A phenylalanine on a strand near the target's N-terminus is the landmark of this site, with charged residues close by along the strand and helices alongside it. The target is a type II toxin-antitoxin system RelE/ParE family toxin from Bacillales, possibly just one domain of it, and the binder is a 124-residue nanobody. None of these binders was made or tested, so structures and binding effects alike are computed.

Target sequence: MYDIKFASKRVEKEMKSFSKDEIKMIEEAMNILSKNPRPANLDFGSVNRCTDVKRIKAKRLRVFYMIDDKNAVVQIGKIENRDSHCYGKDPRTWFQSRVC

Starting nanobody: QVQLQESGGGLVQAGGSLRLSCAASEHTYVGFTMGWFRQAPGKEREFVAAIRWYDGDTYYADSVKGRFTISRDNAKRTQYLQMSSLKPEDTAVYYCAASFSYSLRPKPSDYDYWGQGTQVTVSS

Structure prediction before any mutation:
């Protein structure tokens, strides 16, 4: 199983803004990723032009993360509503370590 | 500001039982997991038990397995530590803690929020 961590305190702060229902969606997604960080469903894929960053769909939310297979860790870099576009946001700012 | 508050500590005879409670002061979200740690005078803080909010999965220190039960009430966002068959060696200040780690962790450094502690004293 994989450990799930937030990549930064910004993600922890963002968790306070989600509703009870959204938190349930996030927790379900974390449970799935802890068992398999590359699920066969949930619209799993890599971020365009930044294939180190993975994404899934958790109901109406998108979860962006990195996989550290060596240490069996998933680092969550961003959680956002599907309506918001991350096209204007650089995934490299979501993580403490260098990505992409 | 998130604060965790323990309650239910006190003095109890060996062989007795005690239930500790832990709740957050302001926000329903305190992390993915909760735990209990304890510290006796002159000793390092020791892991006791942990629980995950989502599924109620639990992890116990070997020293308390079969005697202590951790549980949670999701509606109240409150967690409990039921302590039974108490021994004088269980005497300590008990701290609840919360973690953004989804995995159940036995190390204090993996916990982000801490309560003030509640004293449990087990007399022989």
């Amino acid at each position: 199983m994989y450990d799930i961590k937030f990549a930064s305190k910004r993600v922890e702060k963002e968790m306070k803004s989600f509703s009870k229902d959204e938190i349930k969606m996030i927790e379900e997604a974390m449970n799935i990723l802890s068992k398999n960080p590359r699920p066969a469903n949930l619209d799993f894929g890599s971020v365009n032009r930044c294939t180190d960053v993975k994404r899934i769909k958790a109901k109406r939310l998108r979860v962006f993360y990195m996989i550290d297979d060596k240490n069996a860790v998933v680092q969550i870099g961003k959680i956002e509503n599907r309506d918001s576009h991350c096209y204007g946001k650089d995934p490299r700012t979501w993580f403490q370590s260098r990505v992409c | 500001q998130v604060q965790l508050q323990e309650s239910g500590g006190g003095l109890v005879q060996a062989g007795g039982s005690l239930r500790l409670s832990c709740a957050a002061s302001e926000h329903t979200y305190v992390g993915f997991t909760m735990g209990w740690f304890r510290q006796a005078p002159g000793k390092e803080r020791e892991f006791v038990a942990a629980i995950r909010w989502y599924d109620g999965d639990t992890y116990y220190a070997d020293s308390v397995k079969g005697r202590f039960t951790i549980s949670r009430d999701n509606a109240k966002r409150t967690q409990y530590l039921q302590m039974s068959s108490l021994k004088p060696e269980d005497t300590a200040v008990y701290y609840c803690a919360a973690s953004f780690s989804y995995s159940l962790r036995p190390k204090p450094s993996d916990y982000d929020y801490w309560g003030q502690g509640t004293q449990v004293t087990v007399s022989s």

Numbering is sequential along each chain, with no antibody scheme applied. In the starting model, the nanobody's CDR3 ran along the target strand from D3 to F6, that landmark phenylalanine, while CDR1 and CDR2 met the helical stretch from M15 to N31. Each round changed the running best, initially this starting design, and was compared with it.

Round 1 was F100K/R105G, and following these CDR3 changes the target was predicted to be bound far worse than by the running best. F100 had rested against the target's F6 and E12, and R105 had formed a salt bridge with its D3. The variant could not be placed reliably. An aromatic contact and a charge pair went together, so their separate costs were unclear.

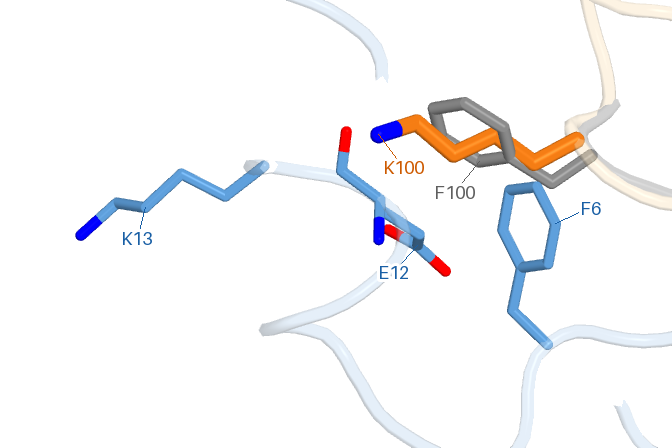
F100K laid onto the earlier pose near target F6, E12 and K13, with the old side chain gray, the new one orange and the target's residues blue. These views use one predicted model apiece and draw its polar contacts as dashes; the description keeps to bonds found in a majority of the models.

In round 2, with F100L alone, the binder's predicted hold loosened greatly. No dependable pose emerged. Leucine is still hydrophobic, but it is smaller and lacks a flat face, which suggested that the spot beside the target's F6 and E12 called for the shape of a ring.

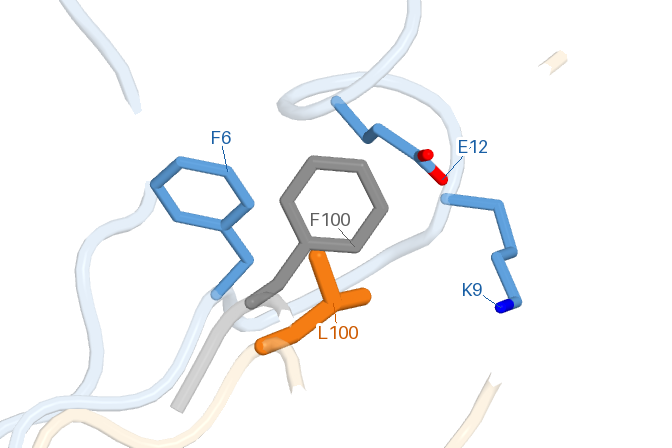
F100L beside target F6, K9 and E12.

For round 3, consider S101L/S103V, which made computed binding much worse. Both CDR3 serines had hydrogen-bonded to the target's D3, with S103 adding a backbone bond and close packing. Leucine and valine have no hydroxyl to offer a carboxylate, a plausible reason why the binding mode became uncertain, though neither change could be singled out.

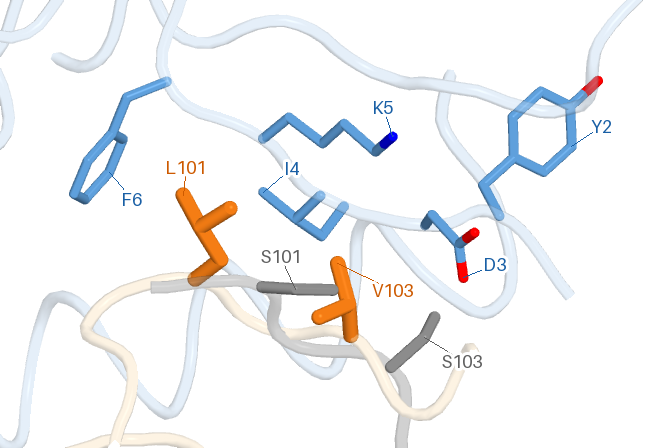
S101L and S103V along the target stretch from Y2 to F6.

In round 4, D55I was judged likely to be detrimental to binding, relative to the running best. D55, in CDR2, had only grazed the target's N31, and the isoleucine variant had no trustworthy placement. So faint a contact did not explain the loss. The aspartate may have helped shape its own loop.

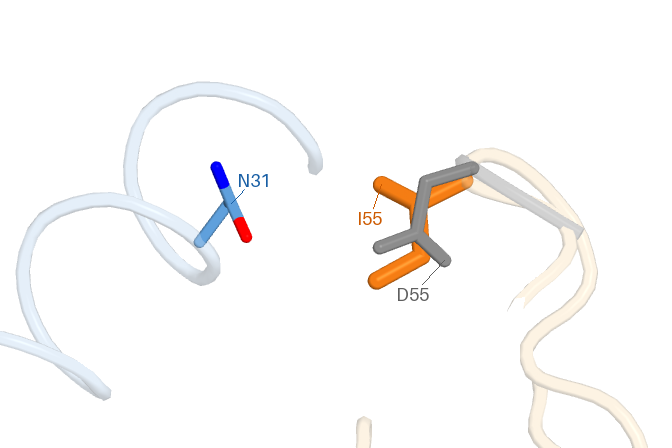
D55I laid onto the earlier pose near target N31.

Round 5 looked at Y102E, and the predicted call was sharply reduced binding. This CDR3 tyrosine had paired backbone to backbone with the target's I4, lain against I4, M30, N31 and S34, and hydrogen-bonded to N31. With glutamate the pose was unresolved. A charge is costly to bury against isoleucine and methionine, and the target's nearby E27 may have repelled it too.

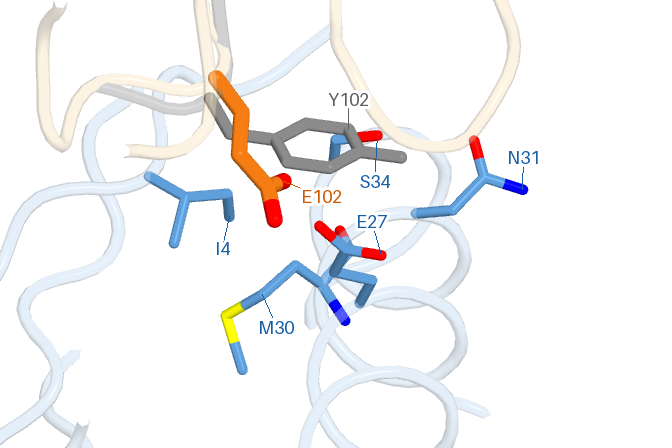
Y102E laid onto the earlier pose among target I4, E27, M30, N31 and S34.

The R105G variant of round 6 was a drop, predicted to bind far worse. No convincing complex formed in the model. Glycine removed the salt bridge to the target's D3 and probably made CDR3 floppier. The arginine was evidently worth having despite sitting near the target's like-charged K5, and its loss alone could have accounted for round 1.

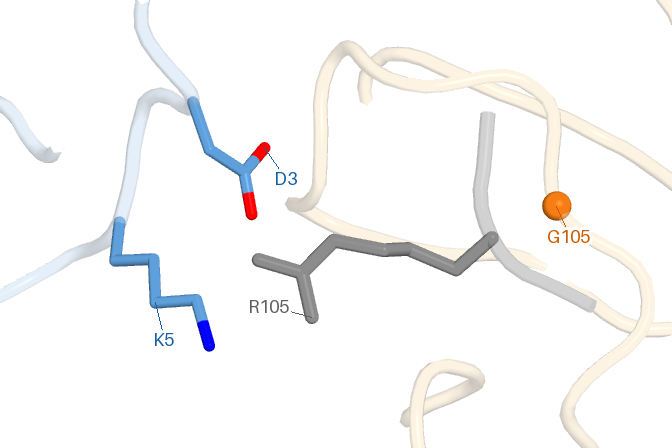
R105G near target D3 and K5.

Following F32N in round 7, the target was expected to be bound much worse than by the running best. F32, in CDR1, had nestled among the target's F6, I26, E27 and M30, bridging strand and helix. The variant found no settled position. A small polar amide was presumably a poor filler for this mostly greasy hollow.

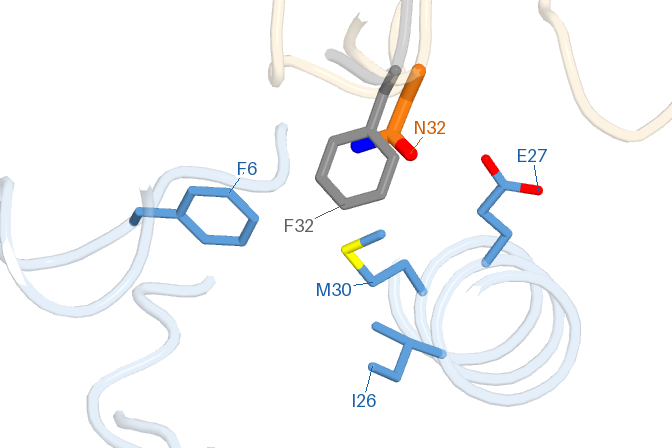
F32N among target F6, I26, E27 and M30.

With H27Y/F100R in round 8, the modelled hold on the target weakened drastically. The binder's H27, in CDR1, had made no lasting contact, whereas F100 had lain against the target's F6 and E12. Arginine could in principle pair with E12, but no reliable pose supported that. Losing the ring was the likelier cause, given round 2, although H27Y was never tried alone.

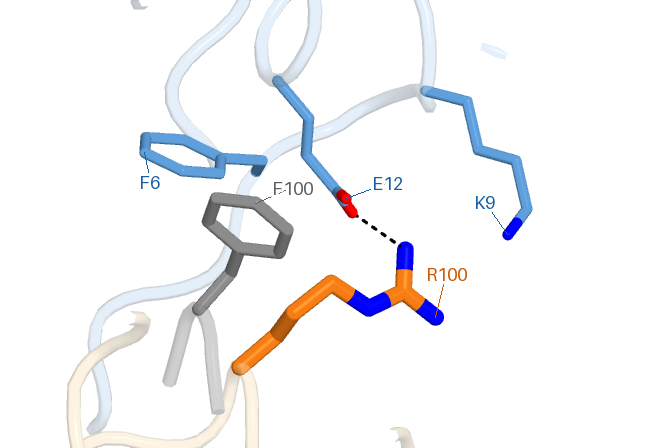
F100R beside target F6, K9 and E12.

Consider next S101P/R105S, round 9, which worsened predicted binding by a wide margin. It removed the S101 hydrogen bond and the R105 salt bridge, both to the target's D3, and left the pose in doubt. Proline may also have strained the backbone next to Y102. Since replacing R105 had already been costly on its own, this said little about position 101.

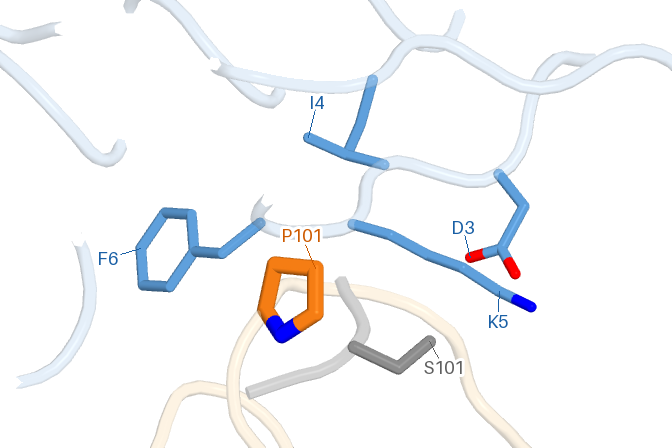
S101P laid onto the earlier pose along target D3, I4, K5 and F6.

In round 10, S101F/Y113S was rated likely to be beneficial for binding, and it became the running best. F101 gave up the serine's hydrogen bond to the target's D3 and lay against D3 and K5 instead, and the binder's R105 no longer sat close to K5. Further along CDR3, Y113 had just brushed the target's K16, while S113 made no consistent contact. A ring covering the lysine's long hydrocarbon stem was a reasonable source of the gain, but the two changes were not separated.

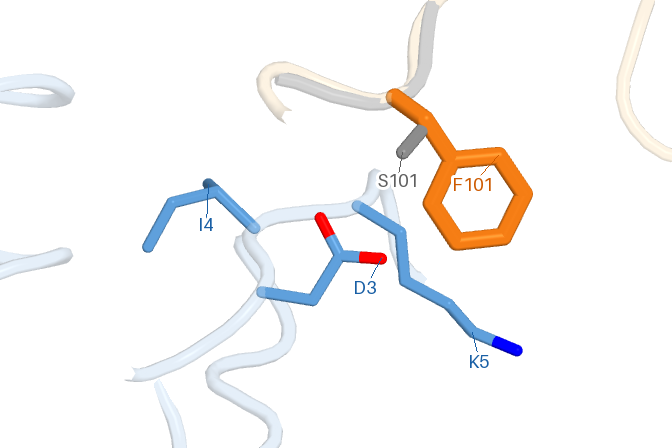
S101F against target D3, I4 and K5.

Round 11 looked at D112T, for which the predicted call was enhanced binding, so it was carried forward. The CDR3 aspartate had sat near the target's E12, negative against negative. Threonine only skimmed the target's K9 and E12, and elsewhere the binder's S103 regained close packing with D3. The benefit probably came mostly from removing a repulsion, which can pay off even when the replacement contributes little.

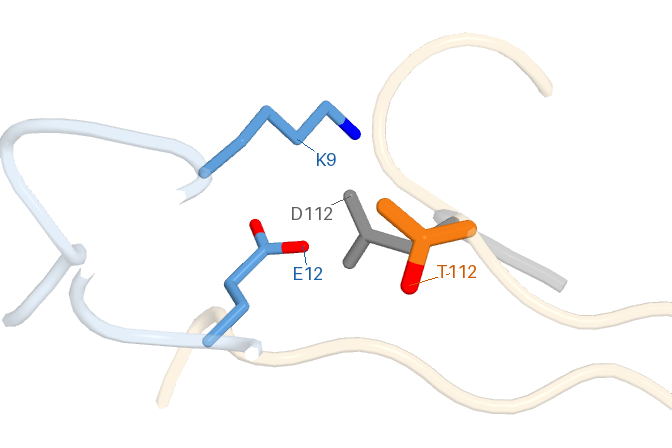
D112T near target K9 and E12.

The Y29I/D55T variant in round 12 was discarded, with far worse computed binding. Y29, in CDR1, had covered the target's M15 and I23 and by now also hydrogen-bonded to its E27, while D55 had no regular partner. The variant could not be positioned with any certainty. Isoleucine lacks the tyrosine's reach and hydroxyl, but replacing D55 had hurt before, so either change could have contributed.

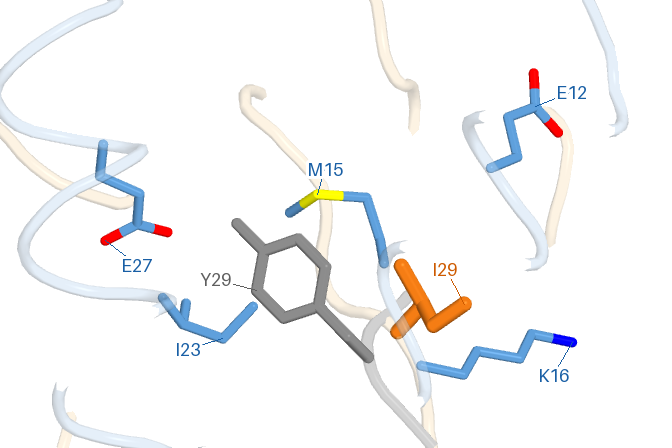
Y29I laid onto the earlier pose near target E12, M15, K16, I23 and E27.

Following F32L in round 13, the target was again predicted to be bound far worse than by the running best. Phenylalanine had touched the target's F6, E27 and M30, but leucine kept only M30. The binder's S103 also lost its packing with D3, and a salt bridge from framework R77 to the target's E27 reappeared without making up the difference. Taken with F32N, this suggested that the hollow needed a ring large enough to span it, and that hydrophobicity alone was insufficient.

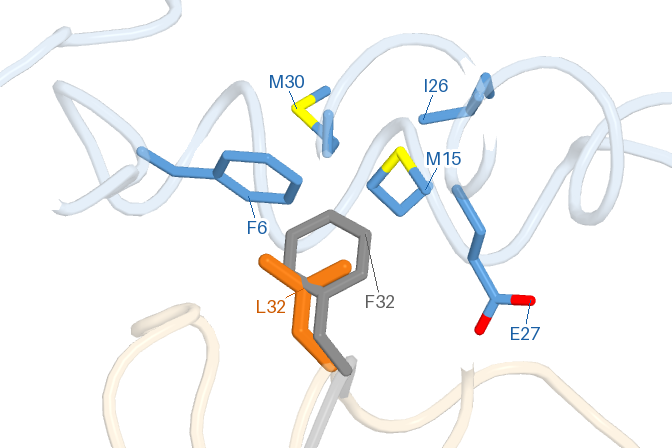
F32L among target F6, M15, I26, E27 and M30.

With Y29R/D55N in round 14, the expected hold loosened severely. No credible pose remained to show whether arginine could reach the target's E27, and its charged tip seemed ill suited to the M15 and I23 surface that tyrosine had covered. Asparagine was a mild substitute for the binder's D55, which lacked a steady contact, but the pairing again prevented a clean verdict on position 29.

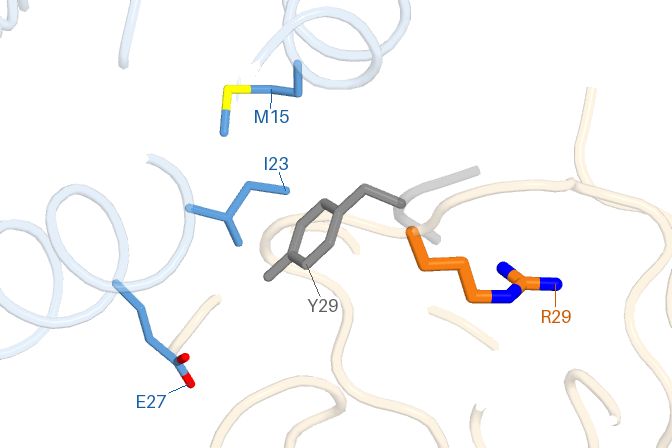
Y29R near target M15, I23 and E27.

Consider round 15, F32M/F100I, which left modelled binding far worse. In the running best, both rings met the target's F6, with F32 also reaching E27 and M30, and F100 reaching E12 and M15. With flexible methionine and branched isoleucine in their places, the binding mode was undefined. That fitted a need for aromatic rings around F6, without showing which loss mattered more.

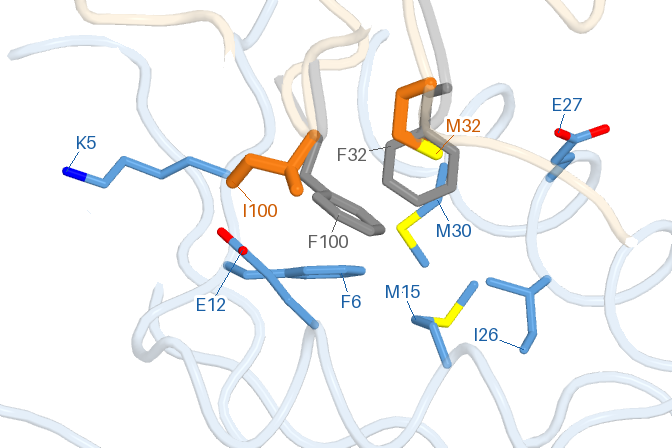
F32M and F100I laid onto the earlier pose near target F6, E12, M15, I26, E27 and M30.

In round 16, T33V came out as likely neutral for binding, and the running best stayed as it was. Neither threonine nor the similarly sized valine made persistent contact with the target. Although it neighbored F32 in CDR1, this position seemed indifferent to trading a hydroxyl for a methyl group.

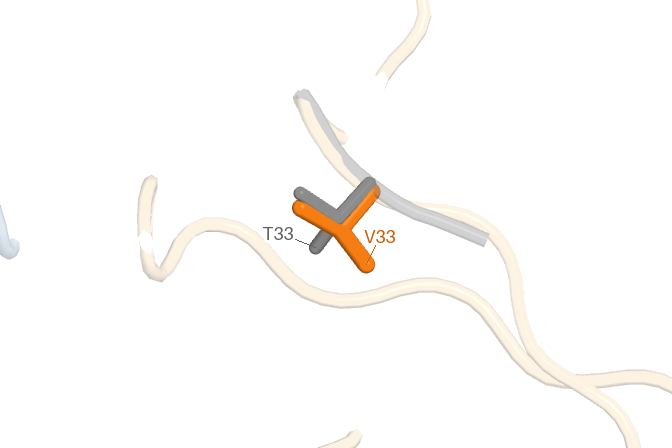
T33V, with no target residue close enough to be drawn.

Round 17 looked at F101Y/Y102W, and the predicted call was enhanced binding, making it the running best. Y101 lay against the target's K5 just as phenylalanine had. W102 kept the backbone pairing with the target's I4 and the packing with I4, M30 and N31. It gave up S34 and the hydrogen bond to N31, but gained contact with E27 and a backbone hydrogen bond to D3. The larger indole may have filled the space between strand and helix better, though tryptophan was not tested separately.

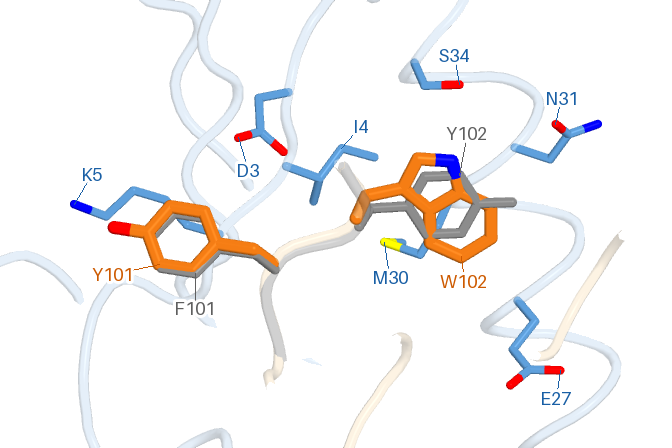
F101Y and Y102W beside target D3, I4, K5, E27, M30, N31 and S34.

The F100I variant of round 18 was not kept, as it was predicted to bind worse. Isoleucine still touched the target's F6 and E12 but no longer reached M15, and the binder's Y29 lost its hydrogen bond to E27. The shorter side chain apparently underfilled the spot. The penalty was milder than for F100L, but the backgrounds differed, so the two substitutes could not be compared directly.

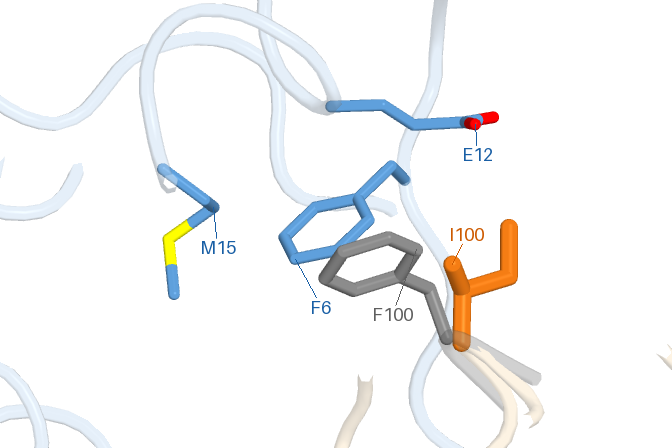
F100I beside target F6, E12 and M15.

Following Y54G/Y101F in round 19, the target was computed to be bound far worse than by the running best. Y54, in CDR2, had lain across the target's E27, E28 and N31 and hydrogen-bonded to E28, whereas glycine scarcely reached E27. F101 preserved the contact with the target's K5 and had been present in earlier running bests. That pointed to the missing Y54 side chain as the probable cause, although it was not isolated.

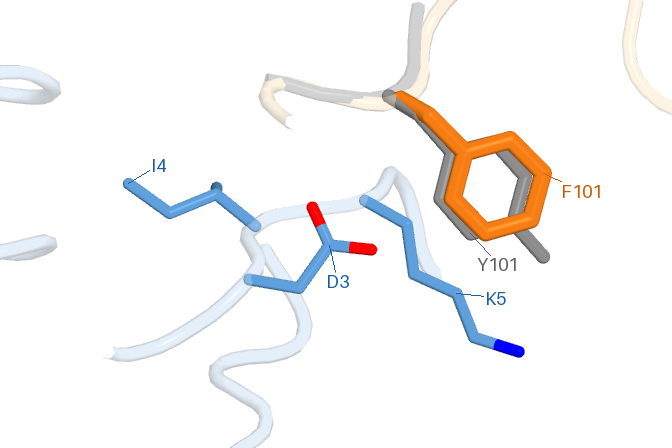
Y101F beside target D3, I4 and K5.

The best design overall was the one from round 17, carrying S101Y/Y102W/D112T/Y113S, all in CDR3. It was predicted to bind far better than the start, and its interface was modelled with confidence.

Final nanobody: QVQLQESGGGLVQAGGSLRLSCAASEHTYVGFTMGWFRQAPGKEREFVAAIRWYDGDTYYADSVKGRFTISRDNAKRTQYLQMSSLKPEDTAVYYCAASFYWSLRPKPSDYTSWGQGTQVTVSS

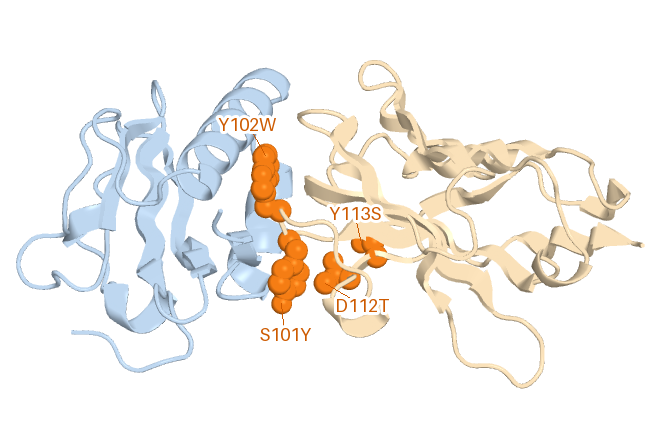
The whole final complex, with the target pale blue, the binder pale orange and the side chains that differ from the start as orange spheres.

For this target, the predictions favor a cluster of aromatic side chains backed by polar contacts to the strand. The clearest preferences were for phenylalanine at binder positions 32 and 100, both against the target's F6 and reaching its neighboring helical residues. Position 102 suited a large aromatic, tryptophan in the best design, lying against the target's I4 and M30 while its backbone paired with the strand. R105 supplied a salt bridge to the target's D3, and a neutral residue at 112 was preferred to aspartate near the target's E12.

With less certainty, because they were only changed in pairs, the predictions also favor an aromatic at 101 over the target's K5, serine at 103 for its D3, tyrosine at 29 over its M15 and I23, and tyrosine at 54 along its E27, E28 and N31. They argue against aliphatic or polar substitutes at 32 and 100, glutamate at 102 and loss of the arginine at 105. The binder's D55 was also best left alone, though its contacts never explained why.